# Side-chain requirements of a minibinder against an acyl-CoA thioesterase

## The starting design and its interface

The starting design is a 66-residue minibinder that sits across a helical surface and an adjoining strand of its target, an acyl-CoA thioesterase from Halobacteriales. All structures and binding changes described here are computational predictions, not experimental observations.

Target sequence: MDGYRFTETIPLRLRDIDQMDHVNNAVYATFLEQARTAYFRDVVDKPLNSVGMVIADLNVEFERAITLDAGEVVVGARVPELGTSSIPMEYAIHAAGDRAATGSTTMVHVDREAGTAKSLPDEWRKTITSFESLES

Starting binder sequence: MEILTVVLEPFIENGKTKYNALAFLQDDGDEEFIDEIFSSKEEAEKWFKKEYPDYVVEVVIMHIKR

A model of the two together, with the target as the first chain:
């Protein structure tokens, strides 16, 4: 998948499908969640739920419907840049070899007790920068 | 406490904005989807906090572009 070093393959389920035989709109967001979870597990070597990241925004642009007969989706996930406390992510969702949607999220590292943003751990910044070939 | 992320998809019904709420819960290797419809973000947040008191509930609006 051009422009995405990391991809995650997600099998489609009957419950994902609406009455029009298309993947429900909100389900696209669950594809993004599964992809970013896998990204942190495999690239950062940390469980996403255990690292104090929250989603500040979530955007999806639909291009074509996905039907159950595609069998699965392939989600590309990438980090185009890093903030002091934030990790913006970009996504592409492909089904049956075609791009069906794109998306983006911004995650913010937070101190749960204080409810405030805090800097990304240096290890995460280093690992993501290396994986994505980012400029310092 | 674990985080439960709830995604709200906005839609228009009879001139009013409503939300399809979907949450993905992964527990003991099982996956569970929870879906409901709400009239506001606040209504969804209250409902999920009541139904899932052992979670930190975080509600995010899905912004759709065409």
């Amino acid at each position: 998948m051009d422009g995405y070093r990391f991809t995650e393959t997600i099998p489609l389920r009957l419950r994902d499908i609406d009455q029009m035989d298309h993947v429900n709109n909100a389900v696209y967001a669950t594809f993004l969640e599964q992809a970013r979870t896998a990204y942190f597990r495999d690239v950062v070597d940390k469980p996403l739920n255990s690292v104090g990241m929250v989603i500040a925004d979530l955007n999806v642009e639909f291009e074509r419907a996905i039907t159950l007969d595609a069998g699965e989706v392939v989600v590309g996930a990438r980090v185009p840049e890093l903030g002091t406390s934030s990790i913006p992510m970009e996504y592409a969702i492909h089904a049956a070899g075609d791009r069906a949607a794109t998306g983006s999220t911004t995650m913010v590292h937070v101190d749960r007790e204080a409810g405030t943003a805090k800097s990304l751990p240096d290890e995460w910044r280093k690992t993501i920068t290396s994986f994505e070939s980012l400029e310092s | 406490m674990e985080i439960l992320t709830v995604v709200l998809e906005p839609f228009i019904e009879n001139g009013k904005t409503k939300y399809n709420a979907l949450a993905f819960l992964q527990d003991d290797g099982d996956e569970e989807f929870i879906d409901e419809i709400f009239s506001s973000k606040e209504e969804a947040e209250k409902w999920f906090k009541k139904e899932y008191p052992d979670y930190v509930v975080e509600v995010v609006i899905m912004h759709i572009k065409r």

The binder's fourth strand pairs with the target strand through backbone hydrogen bonds, from binder H63 to target L58 and V60, and from binder K65 to target V60. Alongside this pairing, binder V60 rests on target I55 and L58, binder M62 lies among target N25, L58, V60 and F62, and binder I64 meets target F62.

On the helical surface, binder V7 touches target A29, binder E9 hydrogen-bonds to target N25, and binder L22 covers target A26, V27 and T30. Loop residues extend the interface: binder F24 lies against target Q34, binder F33 against target R13, R15 and T30, and binder E31 and D35 form salt bridges with target R13 and R15, respectively.

Each step makes an edit to the reference, meaning the best design so far, which is initially the starting design.

## The arginine patch and the surroundings of target N25

The first step is F33E, and the variant's predicted affinity is about the same as that of the reference. The phenylalanine, in a binder loop, lies against target R13, R15 and T30, whereas the glutamate makes no lasting contact, although its charge might suit the arginines. Other contacts shift in both directions: binder K65 gains a backbone hydrogen bond with target F62, for example, while binder L22 leaves target V27. The ring may be dispensable, or these shifts may offset its loss. The edit is not carried forward.

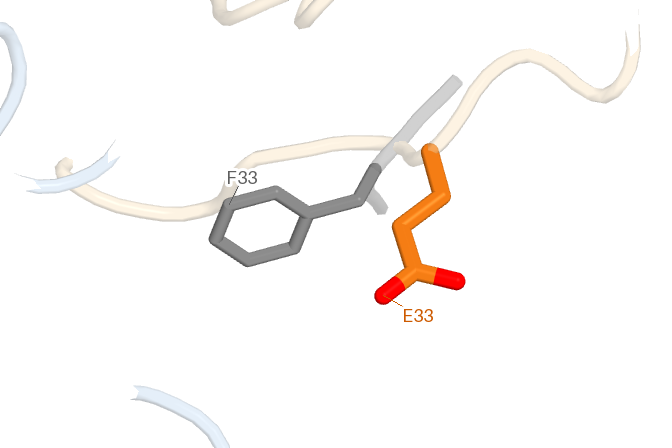
Close-up of F33E with the old binder laid onto the new pose, the old side chain gray and the new one orange; target residues, blue in close-ups, are too distant to appear here. These views use one predicted model apiece and draw its polar contacts as dashes; some don't hold up in repeat predictions, and the text doesn't count them.

Predicted binding after M62F is reduced, and the methionine stays. Binder M62 sits just before the fourth strand and reaches both N25 in the target helix and L58, V60 and F62 in the target strand. The phenylalanine variant cannot be placed reliably, so its contacts are unknown. Since both residues are hydrophobic, shape is the likelier difficulty: a rigid ring may not fit where a flexible chain does.

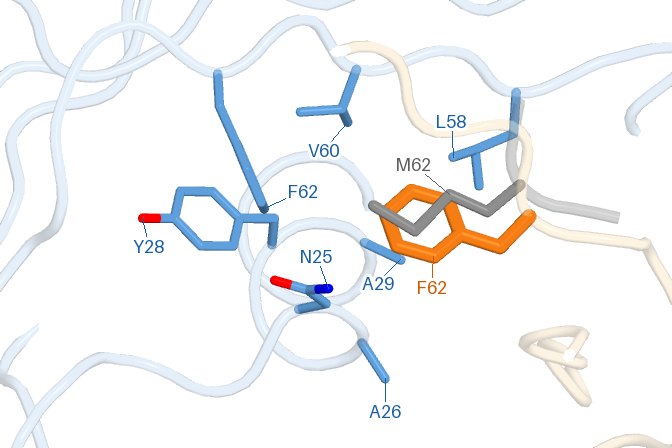
Close-up of M62F, with target residues including N25, L58, V60 and F62.

The E9R variant is dropped, as it is predicted to bind the target less well. The glutamate, on the binder's first strand, lies against target N25 and hydrogen-bonds to it; with arginine, no dependable bound arrangement emerges. Arginine is longer, reverses the charge and donates hydrogen bonds where glutamate accepts them, and any of these differences could unsettle the contact.

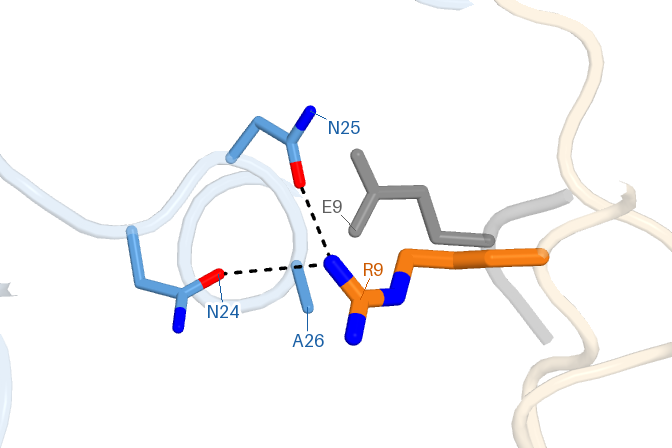
Close-up of E9R beside target N24, N25 and A26.

The next edit is M62H, and the computed outcome is a large decline in binding, so the reference stands. Methionine spans the target's helix and strand, but the histidine variant has no well-defined placement. Histidine combines a rigid ring with polar nitrogens, which would probably lack partners against target L58 and V60. That may explain why it fares worse than phenylalanine.

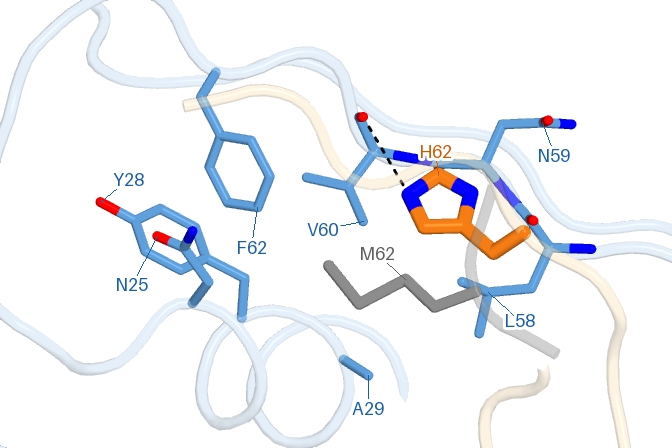
Close-up of M62H among target residues including N25, Y28, L58 and V60.

## The helical face and the strand edge

With F24N, the modelled affinity appears essentially equal to that of the reference, which is retained. The binder's loop phenylalanine rests on target Q34, which the smaller, polar asparagine only grazes. New contacts form elsewhere, between binder E2 and target N49 and between binder V56 and target R112. Either these compensate, or the ring contributes little in this arrangement.

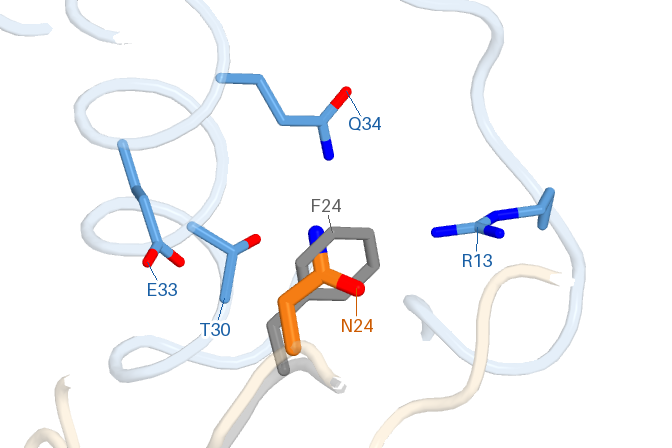
Close-up of F24N with target R13, T30, E33 and Q34.

After V7L, binding is expected to weaken, and the edit is set aside. The valine, on the binder's first strand, meets target A29, while the leucine variant's position on the target is uncertain. An alanine allows a partner to approach the helix closely, so there may be no room for a longer side chain. Leucine also lacks the β-branching that suits valine to a strand.

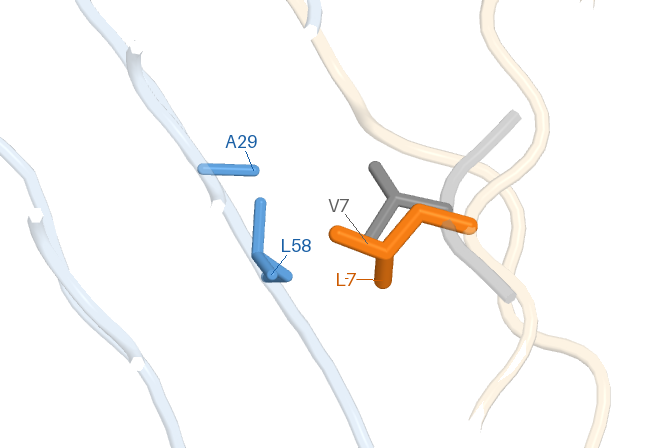
Close-up of V7L opposite target A29 and L58.

The I64H variant is discarded because its predicted binding is poorer. Binder I64 lies between the residues that pair with the target's backbone, and its side chain rests on target F62. The model offers no trustworthy placement for the histidine variant. A plausible reading is that a nonpolar, strand-favoring residue both covers the aromatic ring and steadies the pairing, and that histidine does these jobs less well.

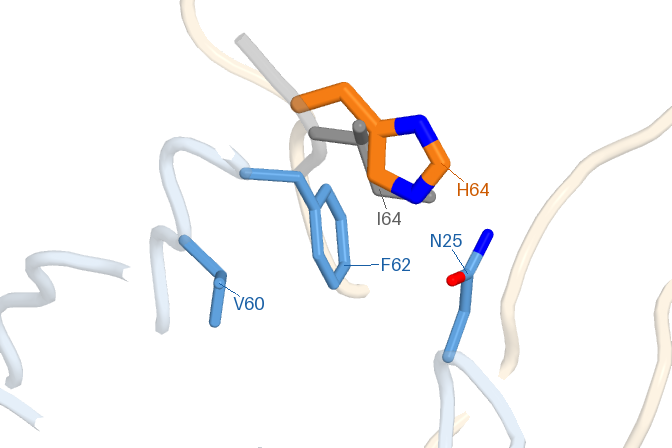
Close-up of I64H with target N25, V60 and F62.

The binder next receives K50E, with no appreciable change in computed binding. This position is in the binder's helix, and neither lysine nor glutamate keeps up any contact with the target. A neutral result is consistent with a charge reversal outside the interface, and the reference keeps its lysine.

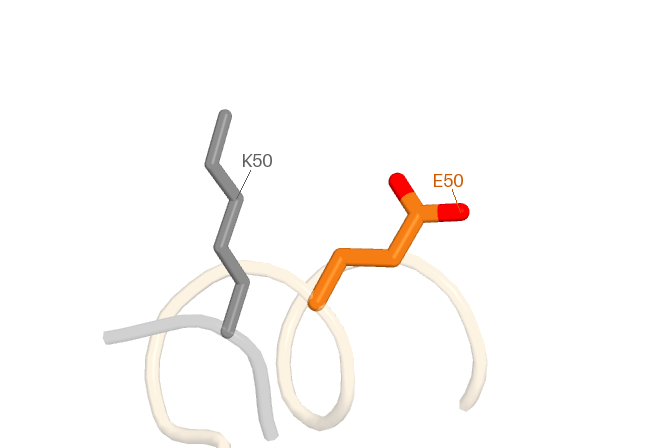
Close-up of K50E, with no target residue near enough to be drawn.

For M62Q, the predicted affinity is far lower than that of the reference, and the edit is rejected. The variant yields no reliable complex to compare with methionine's contacts at target N25, L58, V60 and F62. Glutamine resembles methionine in length and flexibility but ends in a polar amide, which is costly to bury. Together with the phenylalanine and histidine results, this suggests that the site needs a side chain that is both nonpolar and pliable.

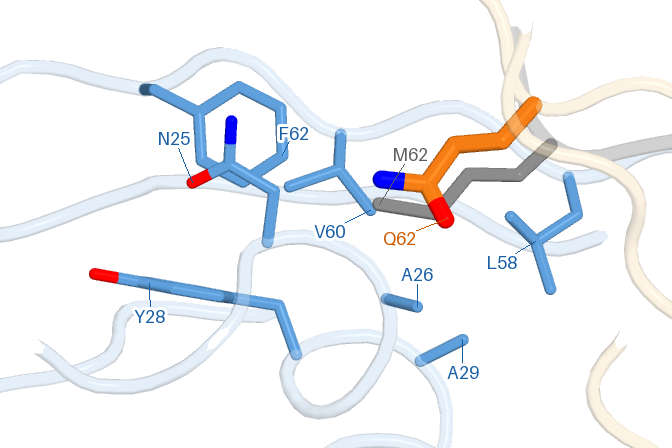
Close-up of M62Q surrounded by target residues including N25, A29, L58 and F62.

Modelled binding after I61N is reduced, so the isoleucine remains. This residue, on the binder's third strand, only brushes target L58, and the asparagine variant cannot be positioned with confidence. So slight a contact does not explain the decline. The isoleucine may instead support the binder's own structure next to M62.

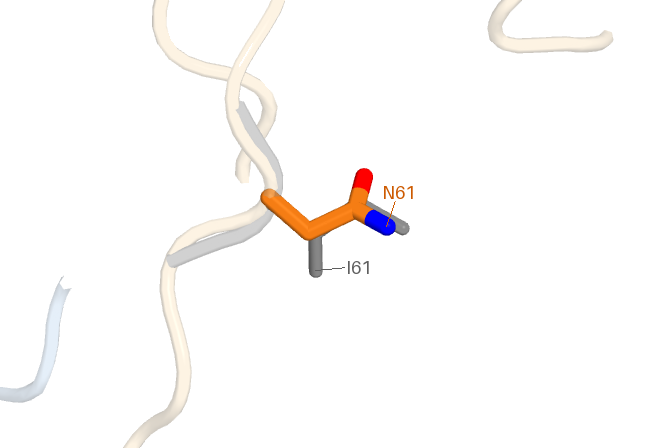
Close-up of I61N, with no target residue within drawing distance.

The F24S variant brings neither gain nor loss in predicted binding and is not adopted. The ring's contact with target Q34 disappears, and the serine makes only glancing contact with target E33. As with asparagine, a small neutral residue is tolerated, which suggests that this reference depends little on the binder's F24 ring.

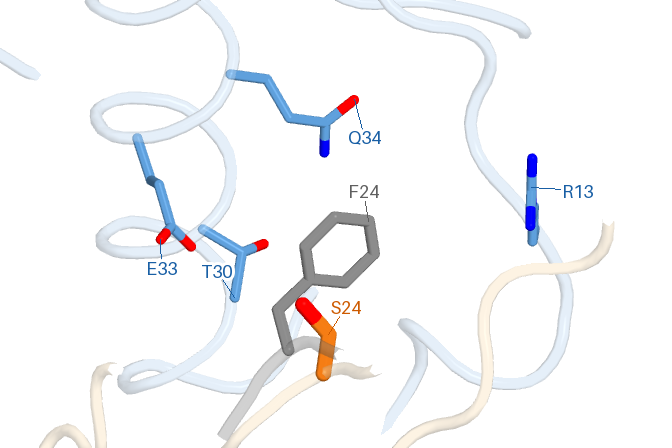
Close-up of F24S near target R13, T30, E33 and Q34.

The following edit, V7M, produces a large decline in computed binding and is not kept. Valine fits against target A29, whereas the methionine variant has no clear bound position. Leucine and methionine both preserve hydrophobicity, yet both are unfavorable, and the longer one more so. Binder position 7 therefore seems to call for a compact side chain.

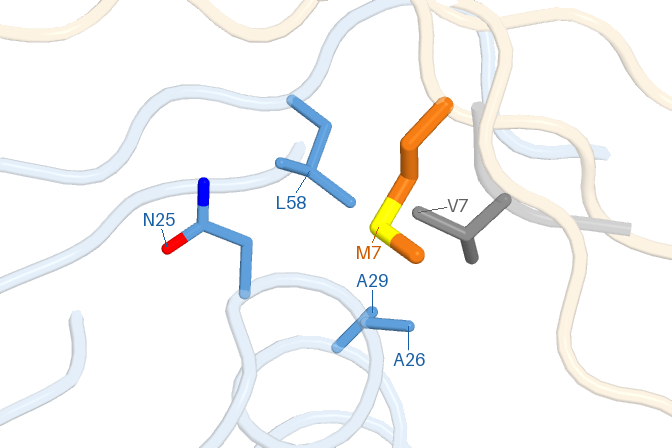
Close-up of V7M with target N25, A26, A29 and L58.

## The binder's acidic loop and third strand

With D27G, the predicted affinity is far higher than that of the reference, and the variant becomes the new reference. The aspartate, in a binder loop, has no stable contact with the target, but the glycine's backbone hydrogen-bonds to target E33. Binder F24 also comes to rest on target E33, and binder E31 on target T30. Removing a negative charge and freeing the backbone probably lets the loop approach the target's glutamate, although this edit cannot separate the two effects.

The rearrangement has apparent costs. Binder E31 now lies near the like-charged target D16, and binder F33, M62 and K65 lose their contacts with target R15, F62 and N59, respectively.

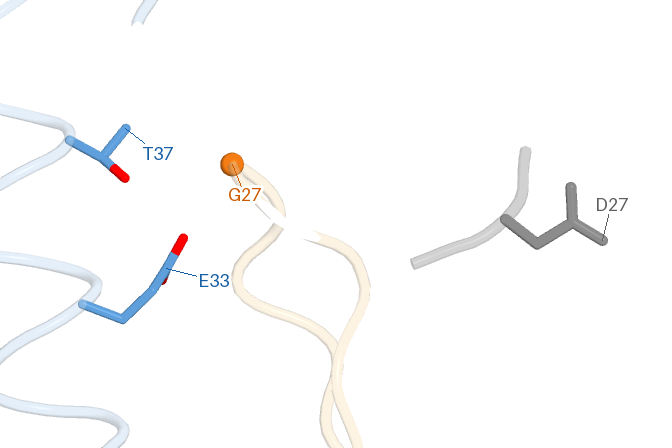
Close-up of D27G with target E33 and T37, the old binder laid onto the new pose.

Predicted binding after E58N is improved, and the edit joins D27G in the reference. On the binder's third strand, the glutamate lies against target V54 and I55 and hydrogen-bonds to the backbone of I55. Asparagine keeps that bond and the V54 contact, while elsewhere binder L22 leaves target T30 and binder F33 leaves target N24. The contacts alone do not account for the gain. Perhaps a short, neutral amide is easier than a carboxylate to hold against this nonpolar stretch.

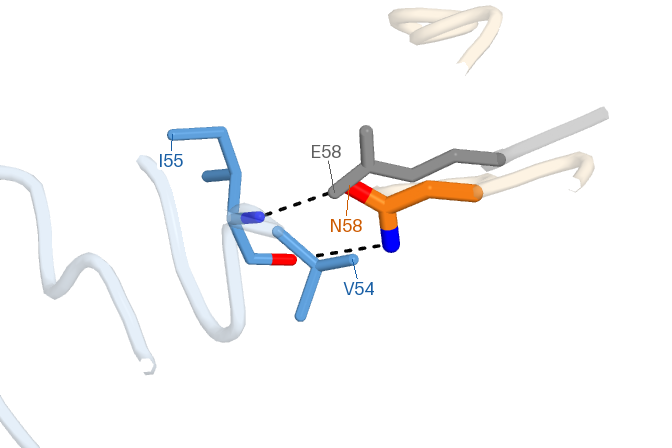
Close-up of E58N beside target V54 and I55.

The E31G variant is kept as the reference, since it is predicted to bind the target better. The loop glutamate forms salt bridges with target R13 and R15 and lies against target T30, whereas glycine scarcely reaches T30. However, the neighboring binder D30 gains a salt bridge with target R13. A more flexible loop may let the aspartate take over the charge pairing, and removing the glutamate may also ease repulsion from nearby acidic groups.

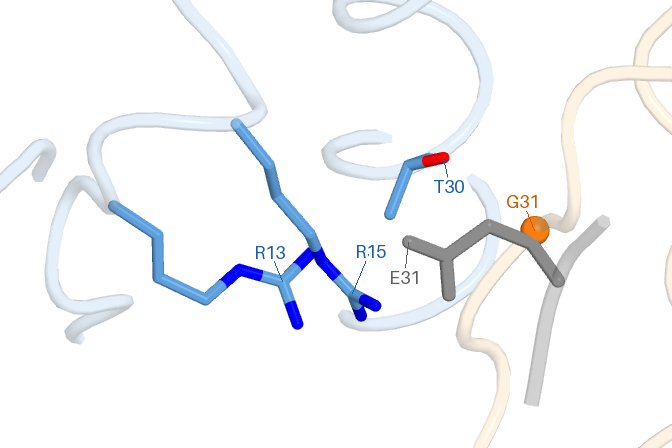
Close-up of E31G with target R13, R15 and T30.

## The target helix from N25 to E33

For E9Y, the modelled affinity seems level with that of the reference, so the glutamate is retained. In this reference, binder E9 touches target N25 and A26 without the hydrogen bond seen at the start. Tyrosine keeps both contacts and hydrogen-bonds to N25. Meanwhile, binder M62 gains contact with target A29, and binder K65 loses a backbone hydrogen bond with target F62, so the changes may cancel. Tolerance of tyrosine suggests that arginine's difficulty lies in charge or geometry more than bulk, although the two edits are made on different references.

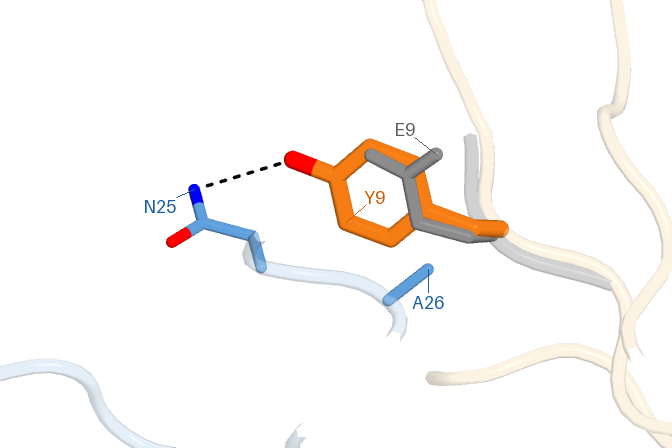
Close-up of E9Y next to target N25 and A26.

The edit F24K leads to a decline in predicted binding and is not carried forward. Binder F24 now spreads over target A29, T30 and E33. Lysine keeps only the E33 contact, with no salt bridge despite the opposite charges, and binder F33 loses its contact with target V27. Asparagine and serine are tolerated in the starting design, where the ring rests only on target Q34. The ring may thus matter more in its new seat, or lysine may be particularly unsuitable here.

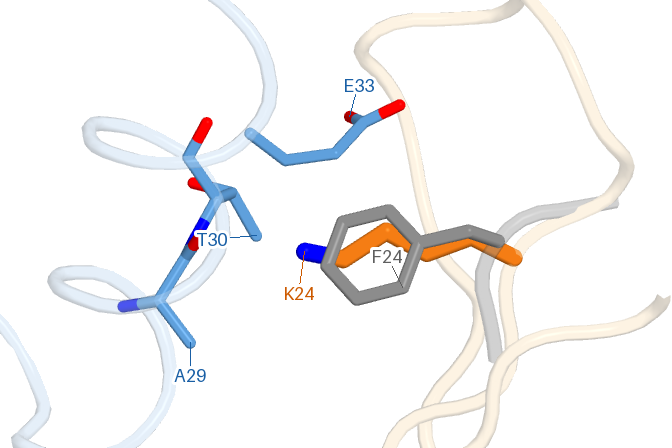
Close-up of F24K against target A29, T30 and E33.

## What the target wants from a binder

The best design overall carries D27G, E58N and E31G. It is predicted to bind far better than the starting design, and its interface is modelled with confidence.

Final binder sequence: MEILTVVLEPFIENGKTKYNALAFLQGDGDGEFIDEIFSSKEEAEKWFKKEYPDYVVNVVIMHIKR

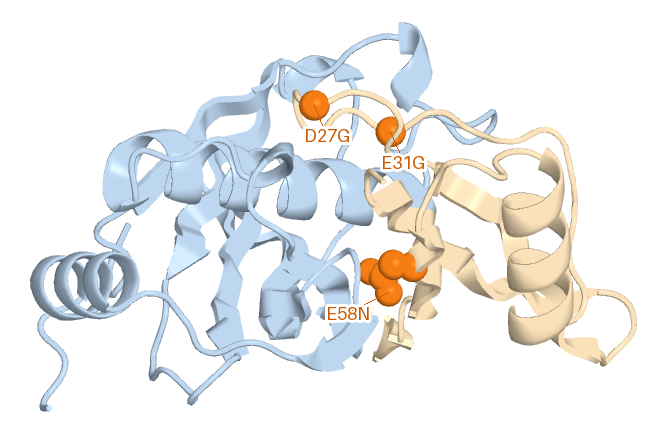
The whole final complex, with the target in pale blue, the binder in pale orange and the side chains that differ from the start as orange spheres.

The predictions favor a binder that pairs its backbone, through H63 and K65, with target L58, V60 and F62, and that surrounds this pairing with well-fitted nonpolar side chains. The most sensitive binder positions tested are 62, where flexible methionine is preferred to aromatic or polar replacements, and 7, where compact valine is preferred to longer chains. Isoleucine is favored over the polar alternatives tried at binder positions 61 and 64. At binder position 58, a neutral asparagine that hydrogen-bonds to the backbone of target I55 does better than glutamate.

Across the helical face, the predictions favor a flexible, less acidic binder loop, with glycine at 27 and 31 and with D30 left to pair with target R13 and R15. Binder position 9 accepts glutamate or tyrosine, and in the rearranged loop phenylalanine at 24 suits target A29, T30 and E33. The edits tried at binder positions 33 and 50 make little difference. The features to avoid in the binder are extra length at 7, a ring or polar group at 62, polar residues at 61 and 64, and positively charged side chains at 9 and 24.